User: The target is an HTH arsR-type domain-containing protein from Sphingomonadaceae, and the binder is an antibody Fv, numbered sequentially along each chain.
Target: MNALQVMSALAQTSRFEAFRVLVDALPEGMASSDIAAAIDTTPNTMSAHLAILERAGLVSSEKIGRSVIYRAETSTAEGLSEFLAHACQRGRTARKRHPAA
Starting VH and VL: VH: QVQLVQSGAEVKKPGASVKVSCKASGYTFLFSMLSWVRQAPGQGIEWMGWIIPFYDVTNYAQKVQGRVTMTTDRSTSTAYMDLRSLRSDDTAVYYCARGGQDFGLDVENNEGMDVWGQGTTVTVSS VL: DVVMTQSPLSLPVTLGQPASISCRSSQSVDLGSRNRYLNWFQQRPGQSPRRLIYKASNRDSGVPDRFSGSGSGTDFTLKISRVEAEDVGFYYCMQNYYVPITFGGGTKVEIK

In silico complex, binder last:
């Protein structure tokens, strides 16, 4: 898991909202045009945002017939959450144990 | 100033490949969409695809899907368009153009293709 | 794919007279009531295209005020209030609402 890549992919309002919308649409997922409509942006812009999210592992796509359906990959977001929690815990544990360093 | 400077003209035979370069300066190259288009002699303008360098993501036009690869070199702020299995109907002037939107900022804007390269003539003939 | 249809294909004009170019898209390129994803480009002979107008009606920096854009939905117009000799060339509309990005077939403006 590349935490910086995941954070940078989520660090934009439309990408964050698209991810949230796709989480709510599990397990069915959504077509790109429906995602674009849900967050009030153009299909062109949405396709760029979805490519960024997919490159980071936050969404996946599947061709079903002539449609491309996107789904959230919640494990990627959960992995980032665990990474950050662990980093914070290490800081608290290290200070508590030996502050004389 | 924002500038896109392309590589020189190319003459190729059918079946070969061509790689056109586009060196960018004066803007945030990494986060802006860069499009490639082409214009056959006496014809209109055809979009080939775009790349966003920082995220390393692309979208290719269906007509060239499978034959085109768009890449960048971050250290030189240079984009590349590699078109393989050339045919005579690939003869065209190839342009790179900045898409205008910065995908790293928390704003939505759409200033499509506001700056263009000077063009690269590719001639495919036997 | 969104088809962009320009008319006329050829537009001979007299110096100092107005010119008008129409662009029709096969689907709406509006996002809501204010955002039109329609652009106009000028290509002078032997040169690369230059953007004149973005979002249907906004002039780019350095573009003379004799150029104006209007329209919404599927119907758009580029006007030149008084044609000058330097305005000779091809004009293209482009939509960037949908992927693939598509251009109109072009309109040749020439002095008669």
């Amino acid at each position: 898991m590349n935490a910086l890549q995941v954070m940078s992919a989520l660090a934009q309002t439309s990408r964050f909202e698209a991810f949230r919308v796709l989480v709510d649409a599990l397990p069915e997922g959504m077509a790109s045009s429906d995602i674009a409509a849900a967050i009030d942006t153009t299909p062109n812009t949405m396709s760029a945002h979805l490519a960024i999210l997919e490159r980071a592992g936050l969404v996946s796509s599947e061709k079903i017939g002539r449609s491309v359906i996107y789904r959230a990959e919640t494990s990627t977001a959960e992995g980032l959450s665990e990474f950050l929690a662990h980093a914070c815990q290490r800081g608290r544990t290290a200070r508590k144990r030996h502050p004389a360093a | 100033q924002v500038q896109l400077v392309q590589s020189g003209a190319e003459v190729k035979k059918p079946g070969a490949s061509v790689k056109v370069s586009c060196k960018a300066s004066g803007y945030t190259f990494l986060f802006s969409m860069l499009s490639w288009v082409r214009q056959a002699p006496g014809q209109g303008i055809e979009w080939m695809g775009w790349i966003i360098p920082f995220y390393d993501v692309t979208n290719y036009a269906q007509k060239v899907q499978g034959r085109v690869t768009m890449t960048t070199d971050r250290s030189t702020s240079t984009a590349y368009m590699d078109l393989r299995s050339l045919r005579s109907d690939d003869t065209a002037v190839y342009y790179c153009a900045r898409g205008g939107q910065d995908f790293g900022l928390d704003v939505e804007n759409n200033e499509g293709m506001d700056v263009w390269g000077q063009g690269t003539t590719v001639t495919v003939s036997s | 794919d969104v088809v962009m249809t320009q008319s006329p294909l050829s537009l001979p004009v007299t110096l100092g007279q107005p010119a008008s170019i129409s662009c029709r898209s096969s689907q709406s390129v509006d996002l809501g009531s204010r955002n039109r994803y329609l652009n106009w480009f000028q290509q002078r002979p032997g040169q690369s295209p230059r953007r004149l107008i973005y979002k249907a009606s906004n002039r780019d920096s350095g573009v003379p005020d004799r150029f104006s854009g209007s329209g919404s939905g599927t119907d758009f117009t580029l006007k030149i209030s008084r044609v000058e000799a330097e305005d000779v060339g091809f004009y293209y509309c482009m939509q960037n609402y949908y992927v693939p990005i598509t251009f109109g077939g072009g309109t040749k403006v020439e002095i008669k």
Structures and outcomes here all come from computed models judged at the binding interface, not from measurements. The first design makes two VH edits: V to I at position 57 and F to R at position 103. How does it fare?

Expert: With V57I and F103R together, the design ranks far worse, so the starting sequence remains the working design. V57, in CDR-H2, packs against target A51, I52 and R55. F103, in CDR-H3, rests on target A48, H49 and I52, while its backbone hydrogen-bonds to target R15. The edited complex doesn't settle into a reliable predicted arrangement, so its new contacts can't be read. A likely problem is arginine's positive charge replacing a greasy ring near target R15, though the pair doesn't separate its effect from that of V57I.

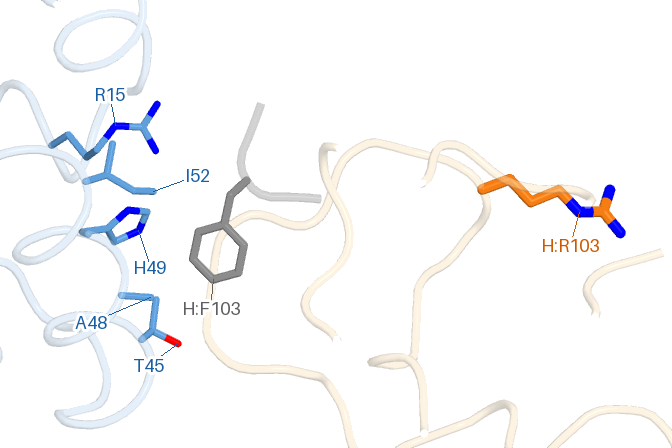
Close-up of VH F103R, laid onto the earlier design's pose, with the old side chain gray, the new one orange and target residues R15, T45, A48, H49 and I52 blue. Only one of the repeated predictions is pictured each time, with dashes for its possible hydrogen bonds; some don't hold up in repeat predictions, and the text doesn't count them.

User: Next, a single edit in CDR-H3: D to S at VH position 106. What does that do?

Expert: D106S ranks worse and is not kept. In the working design, the D106 side chain hydrogen-bonds to both the side chain and the backbone of target T13, and packs against that residue too. S106 has no steady contact with the target. A new hydrogen bond from the backbone of VH Y55 to target R55 doesn't make up the difference. Serine is polar but shorter and uncharged, which probably leaves T13 without its partner.

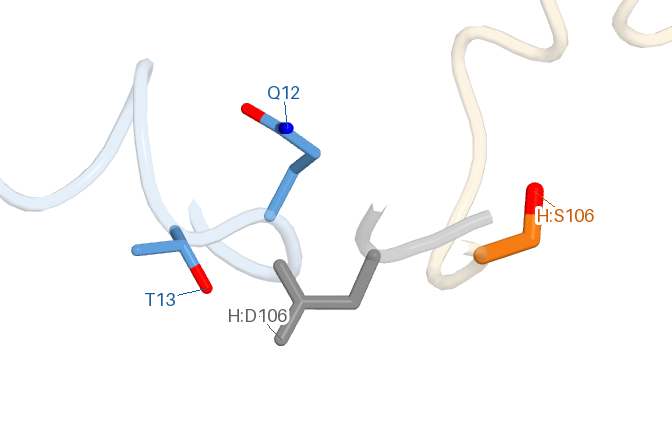
Close-up of VH D106S with target residues Q12 and T13.

User: Back at VH position 103, F goes to Y, alongside N to S at VH position 110. Is that gentler pair accepted?

Expert: No: F103Y with N110S ranks worse, and the working design stands. Y103 keeps the whole set of F103 contacts: packing on target A48, H49 and I52, and the backbone hydrogen bond to R15. At the other site, N110 only grazes target T45, and S110 loses even that. The listed contacts hardly explain the drop. Tyrosine's added hydroxyl may sit poorly against a largely nonpolar patch, but the N110S edit could also contribute.

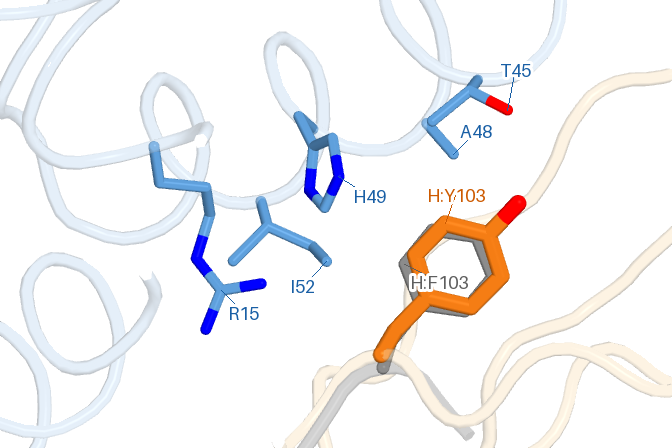
Close-up of VH F103Y with target residues R15, T45, A48, H49 and I52.

User: Two more CDR-H3 edits in one design: L to K at VH position 105 and N to D at VH position 110. What is the outcome?

Expert: L105K plus N110D ranks better, and both are carried forward in the new working design. The contacts change little. Residue 105 lightly touches target Q12 before and after, while residue 110 goes from brushing T45 to brushing N44 and T45. One possible reason is that charged side chains suit these polar neighbors better, but the design doesn't show which edit helps.

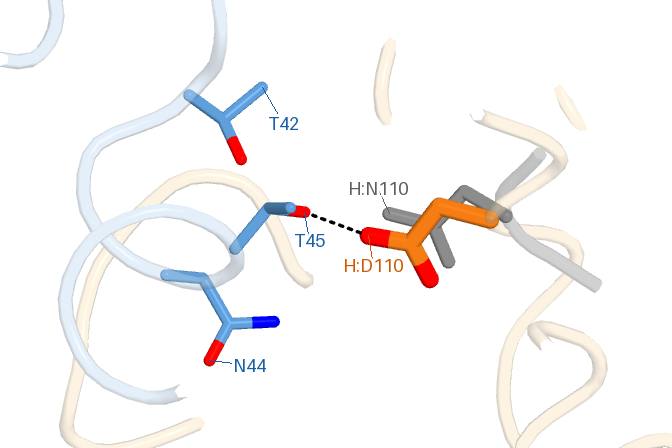
Close-up of VH N110D with target residues T42, N44 and T45.

User: Now one edit in each chain: V to T at VH position 57, and L to F at VL position 31. Do they work?

Expert: V57T and L31F are together predicted to be severely damaging, and neither is kept. Yet the contacts look intact. T57 still packs on target A51, I52 and R55, and F31, in CDR-L1, still covers target D40, T41 and T42, as L31 does. VH I52 and F54 even gain packing, on target I52 and S8 respectively. The contacts therefore don't explain the loss. Threonine's polarity against the greasy part of that patch is one suspect, and the bulkier phenylalanine is another.

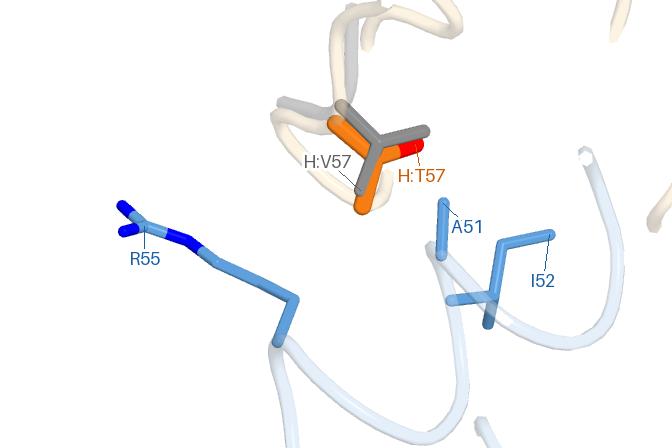
Close-up of VH V57T with target residues A51, I52 and R55.

User: In CDR-L3, N goes to S at VL position 96, with nothing else changed. Any effect?

Expert: N96S is predicted to be tolerated: it ranks about level, so N96 stays. This position hydrogen-bonds to target N44 through its backbone, and S96 preserves that bond. Since the recorded contact doesn't rely on the side chain, swapping one small polar group for another plausibly costs little.

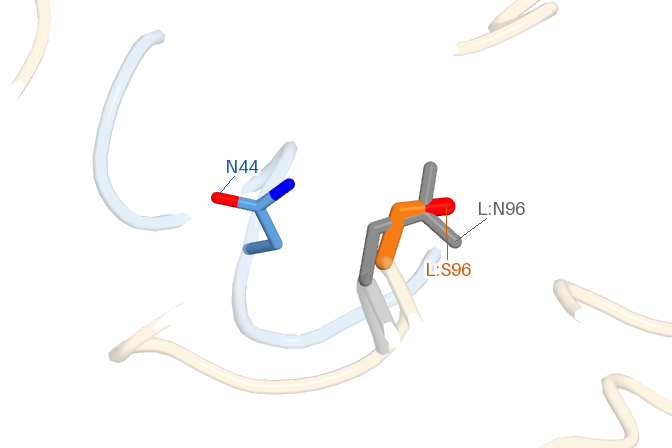
Close-up of VL N96S with target residue N44.

User: The same VL position is then tried as D, while VH position 105 goes from K back to L. Where does this design land?

Expert: K105L with N96D ranks worse, so K105 and N96 both remain. Again the contacts barely move: L105 lightly touches target Q12, as K105 does, and D96 keeps the backbone hydrogen bond to N44. The loss may come from removing lysine's charge, from adding a negative charge at VL position 96, or from both. It is consistent with K105 being useful, without proving it.

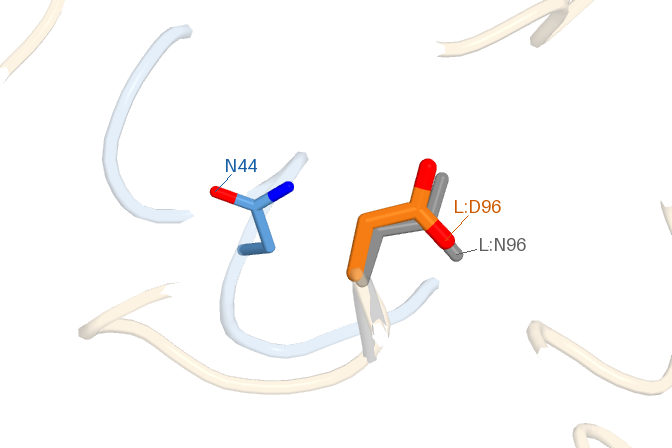
Close-up of VL N96D with target residue N44.

User: What about Y to I at VH position 55, as a single edit?

Expert: Y55I ranks far worse, and Y55 is retained. In CDR-H2, Y55 packs on target I52 and hydrogen-bonds to target R15. With isoleucine, the model no longer gives a dependable binding arrangement. Isoleucine is greasy but lacks both the aromatic ring and the hydroxyl, so either loss could matter here.

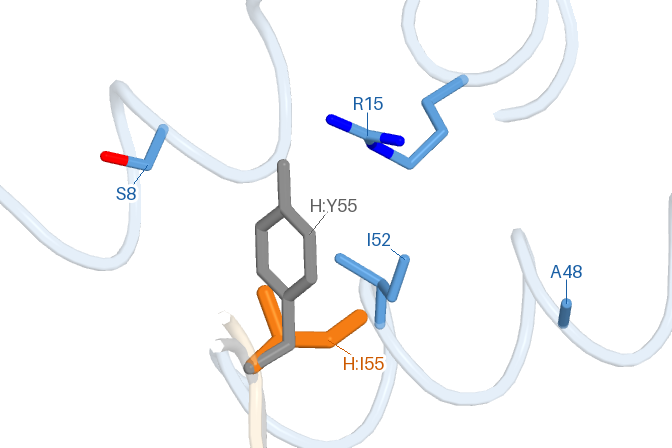
Close-up of VH Y55I, laid onto the earlier design's pose, with target residues S8, R15, A48 and I52.

User: In CDR-H1, L goes to D at VH position 30. Does that matter?

Expert: L30D ranks better on its own, and D30 joins the working design. Neither L30 nor D30 makes steady contact with the target, so the interface contacts offer no explanation. Exchanging a greasy side chain for a charged one may suit a position away from the contact surface, but that is only an inference.

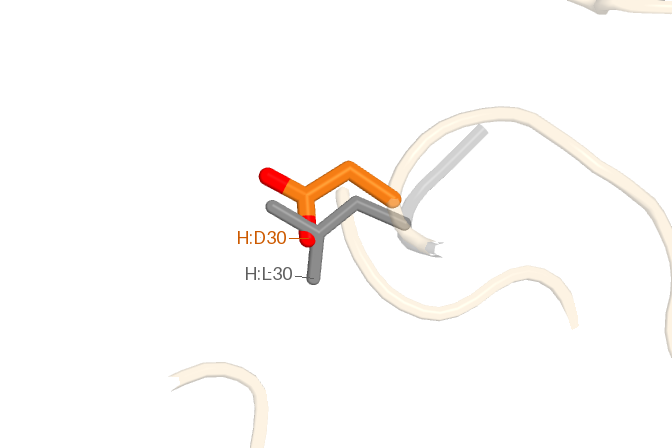
Close-up of VH L30D, with no target residue near enough to be drawn.

User: Next come F to H at VH position 103 and L to Q at VL position 31, together. What happens?

Expert: Predicted binding is far weaker with F103H and L31Q, and the working design is unchanged. H103 loses the packing on target A48, H49 and I52 as well as the backbone hydrogen bond to R15. Q31 gains a hydrogen bond to the backbone of target T41, but no longer packs on D40 or T42. Elsewhere, VH D106 gives up its hydrogen bonds to T13 and packs on Q12 instead. New hydrogen bonds from VH W50 to target N44 and from the Y55 backbone to target R55 don't rescue the design. Histidine is smaller and more polar than phenylalanine, a plausible poor match for this patch, though L31Q may share the blame.

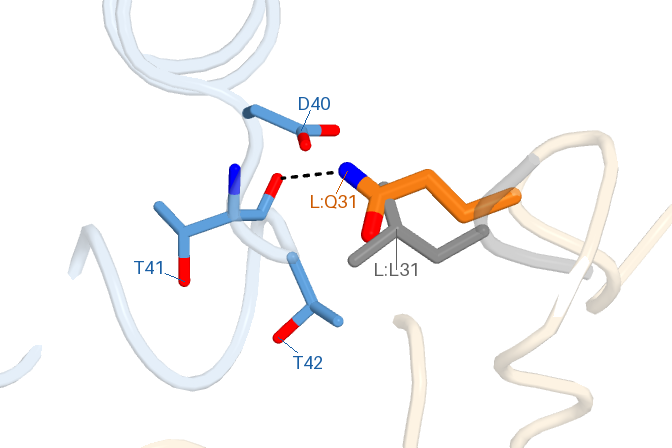
Close-up of VL L31Q with target residues D40, T41 and T42.

User: VH position 55 comes up again, this time Y to F, with I to M at VL position 101. How does that compare?

Expert: Y55F with I101M ranks about the same, so the pair is tolerated but not adopted. F55 still packs on target S8 and I52 but loses the hydrogen bond to R15. M101, like I101, just touches target N44, and the backbone of VH V107 gains a hydrogen bond to target Q12. Set beside Y55I, this suggests that the aromatic ring matters more than the hydroxyl, although the accompanying changes could be masking a small cost.

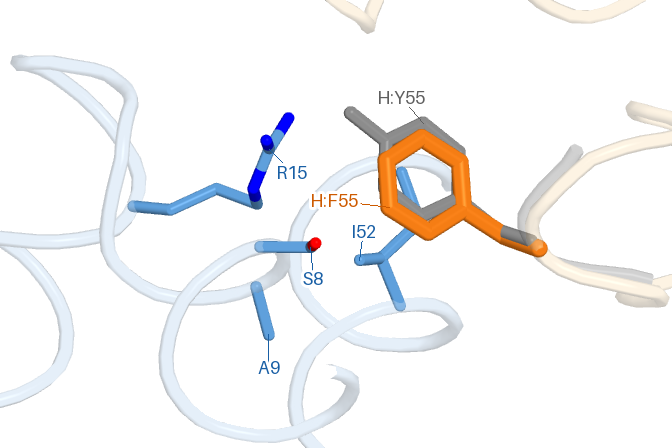
Close-up of VH Y55F with target residues S8, A9, R15 and I52.

User: Then F to W at VH position 54 is paired with Y to E at VL position 97. What is the verdict?

Expert: F54W plus Y97E is predicted to be highly damaging, and both original residues stay. F54 packs on target S8, while W54 hydrogen-bonds to it. In CDR-L3, Y97 packs on target T42 and P43 and pairs with N44 backbone to backbone. E97 keeps only the backbone bond. VL L31 also loses its packing on D40 and T41. Replacing an aromatic ring with a charged side chain beside P43 is a likely cause, but F54W isn't ruled out.

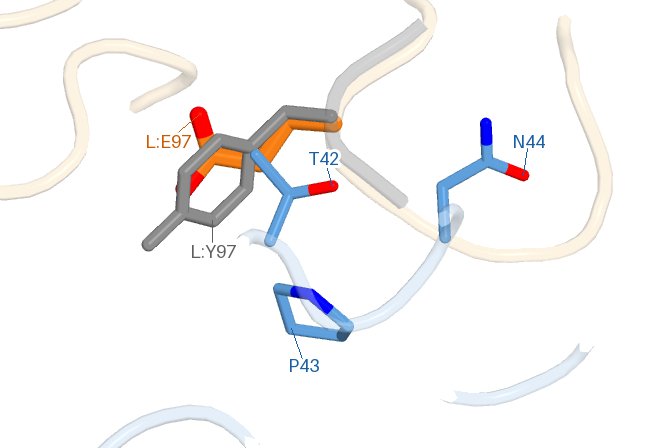
Close-up of VL Y97E with target residues T42, P43 and N44.

User: Two VH edits follow: I to Y at position 52 and F to L at position 103. Can leucine do phenylalanine's job?

Expert: Not in this pairing: I52Y and F103L rank far worse, and the working design holds. VH I52 lightly touches target A48 and I52, whereas F103 makes the broader contact described earlier. The edited complex has no trustworthy predicted arrangement, so the replacements can't be compared contact by contact. Leucine is greasy but has no aromatic ring, which may be insufficient here. The bulkier Y52 is an equally open explanation.

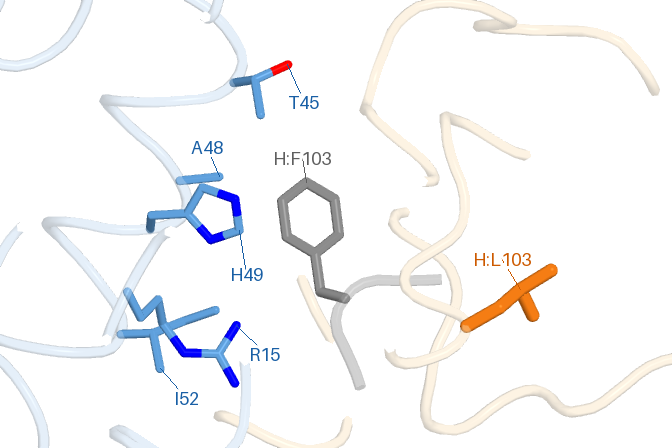
Close-up of VH F103L, laid onto the earlier design's pose, with target residues R15, T45, A48, H49 and I52.

User: And S to Q at VH position 32, alone?

Expert: S32Q ranks about the same and is not carried forward. Neither S32 nor Q32, both in CDR-H1, has steady contact with the target. A swap between two uncharged polar residues away from the interface would be expected to have little effect.

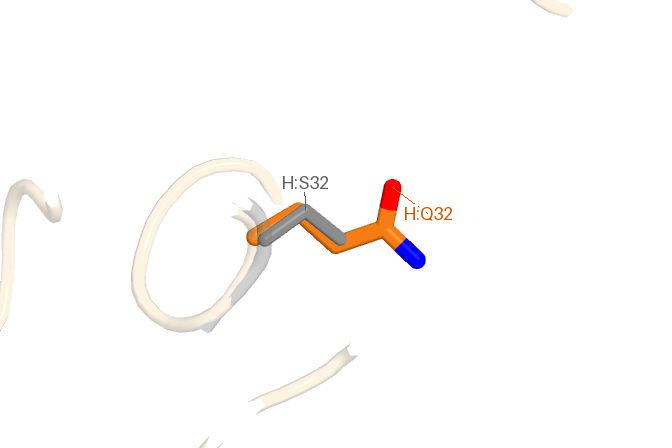
Close-up of VH S32Q, with no target residue near enough to be drawn.

User: One more pair: G to N at VH position 104, and Y to H at VL position 98. What is predicted?

Expert: G104N with Y98H ranks better, and both edits enter the working design. N104 touches target Q12 lightly as well as A11, the only one G104 reaches. H98 gives up Y98's packing on target P43 for a slight touch on N44. Meanwhile, VH Y55 adds packing on target R15. Asparagine's polar side chain may suit Q12, but the two edits aren't separated, so neither can be credited.

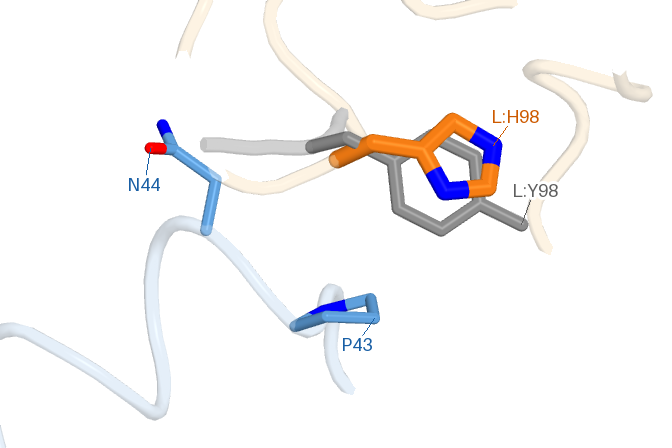
Close-up of VL Y98H with target residues P43 and N44.

User: Which design is the overall best, then?

Expert: It is this last working design, with L30D, G104N, L105K and N110D in VH and Y98H in VL. It ranks far better than the starting design, and its predicted interface is confident.
Final VH and VL: VH: QVQLVQSGAEVKKPGASVKVSCKASGYTFDFSMLSWVRQAPGQGIEWMGWIIPFYDVTNYAQKVQGRVTMTTDRSTSTAYMDLRSLRSDDTAVYYCARGGQDFNKDVENDEGMDVWGQGTTVTVSS VL: DVVMTQSPLSLPVTLGQPASISCRSSQSVDLGSRNRYLNWFQQRPGQSPRRLIYKASNRDSGVPDRFSGSGSGTDFTLKISRVEAEDVGFYYCMQNYHVPITFGGGTKVEIK

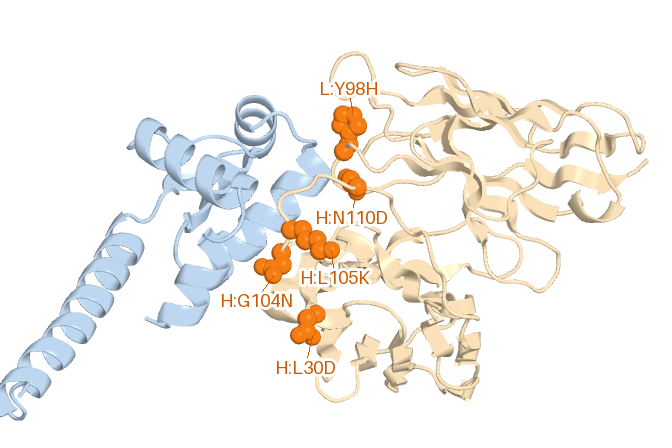
The whole final complex, with the target pale blue, the binder pale orange and the side chains that differ from the start shown as orange spheres.

User: So what does this target want from a binder?

Expert: The predictions favor an aromatic residue at VH position 55, against target I52 and R15. Phenylalanine is tolerated there alongside another edit, while isoleucine alone is severely damaging. They also favor keeping F at VH position 103, over target A48, H49 and I52: R, Y, H and L all rank worse, though each was tried with a second edit.

At VH position 106, an acidic side chain that hydrogen-bonds to target T13 is favored over serine. VH D56, never varied, forms a salt bridge with target R55 and looks worth keeping.

V57 in VH, and L31 and Y97 in VL, are best left greasy or aromatic as they are, but every test of them was paired, so that advice is tentative. VL position 96 bonds to target N44 through its backbone and accepts serine; aspartate is doubtful.

Around the rim, D at VH position 30 is favored on its own. K105 with D110, and N104 with VL H98, are supported only as pairs. Above all, avoid putting charge or extra polarity into the greasy patch around target A48 and I52, and don't assume that preserved contacts mean preserved predicted binding.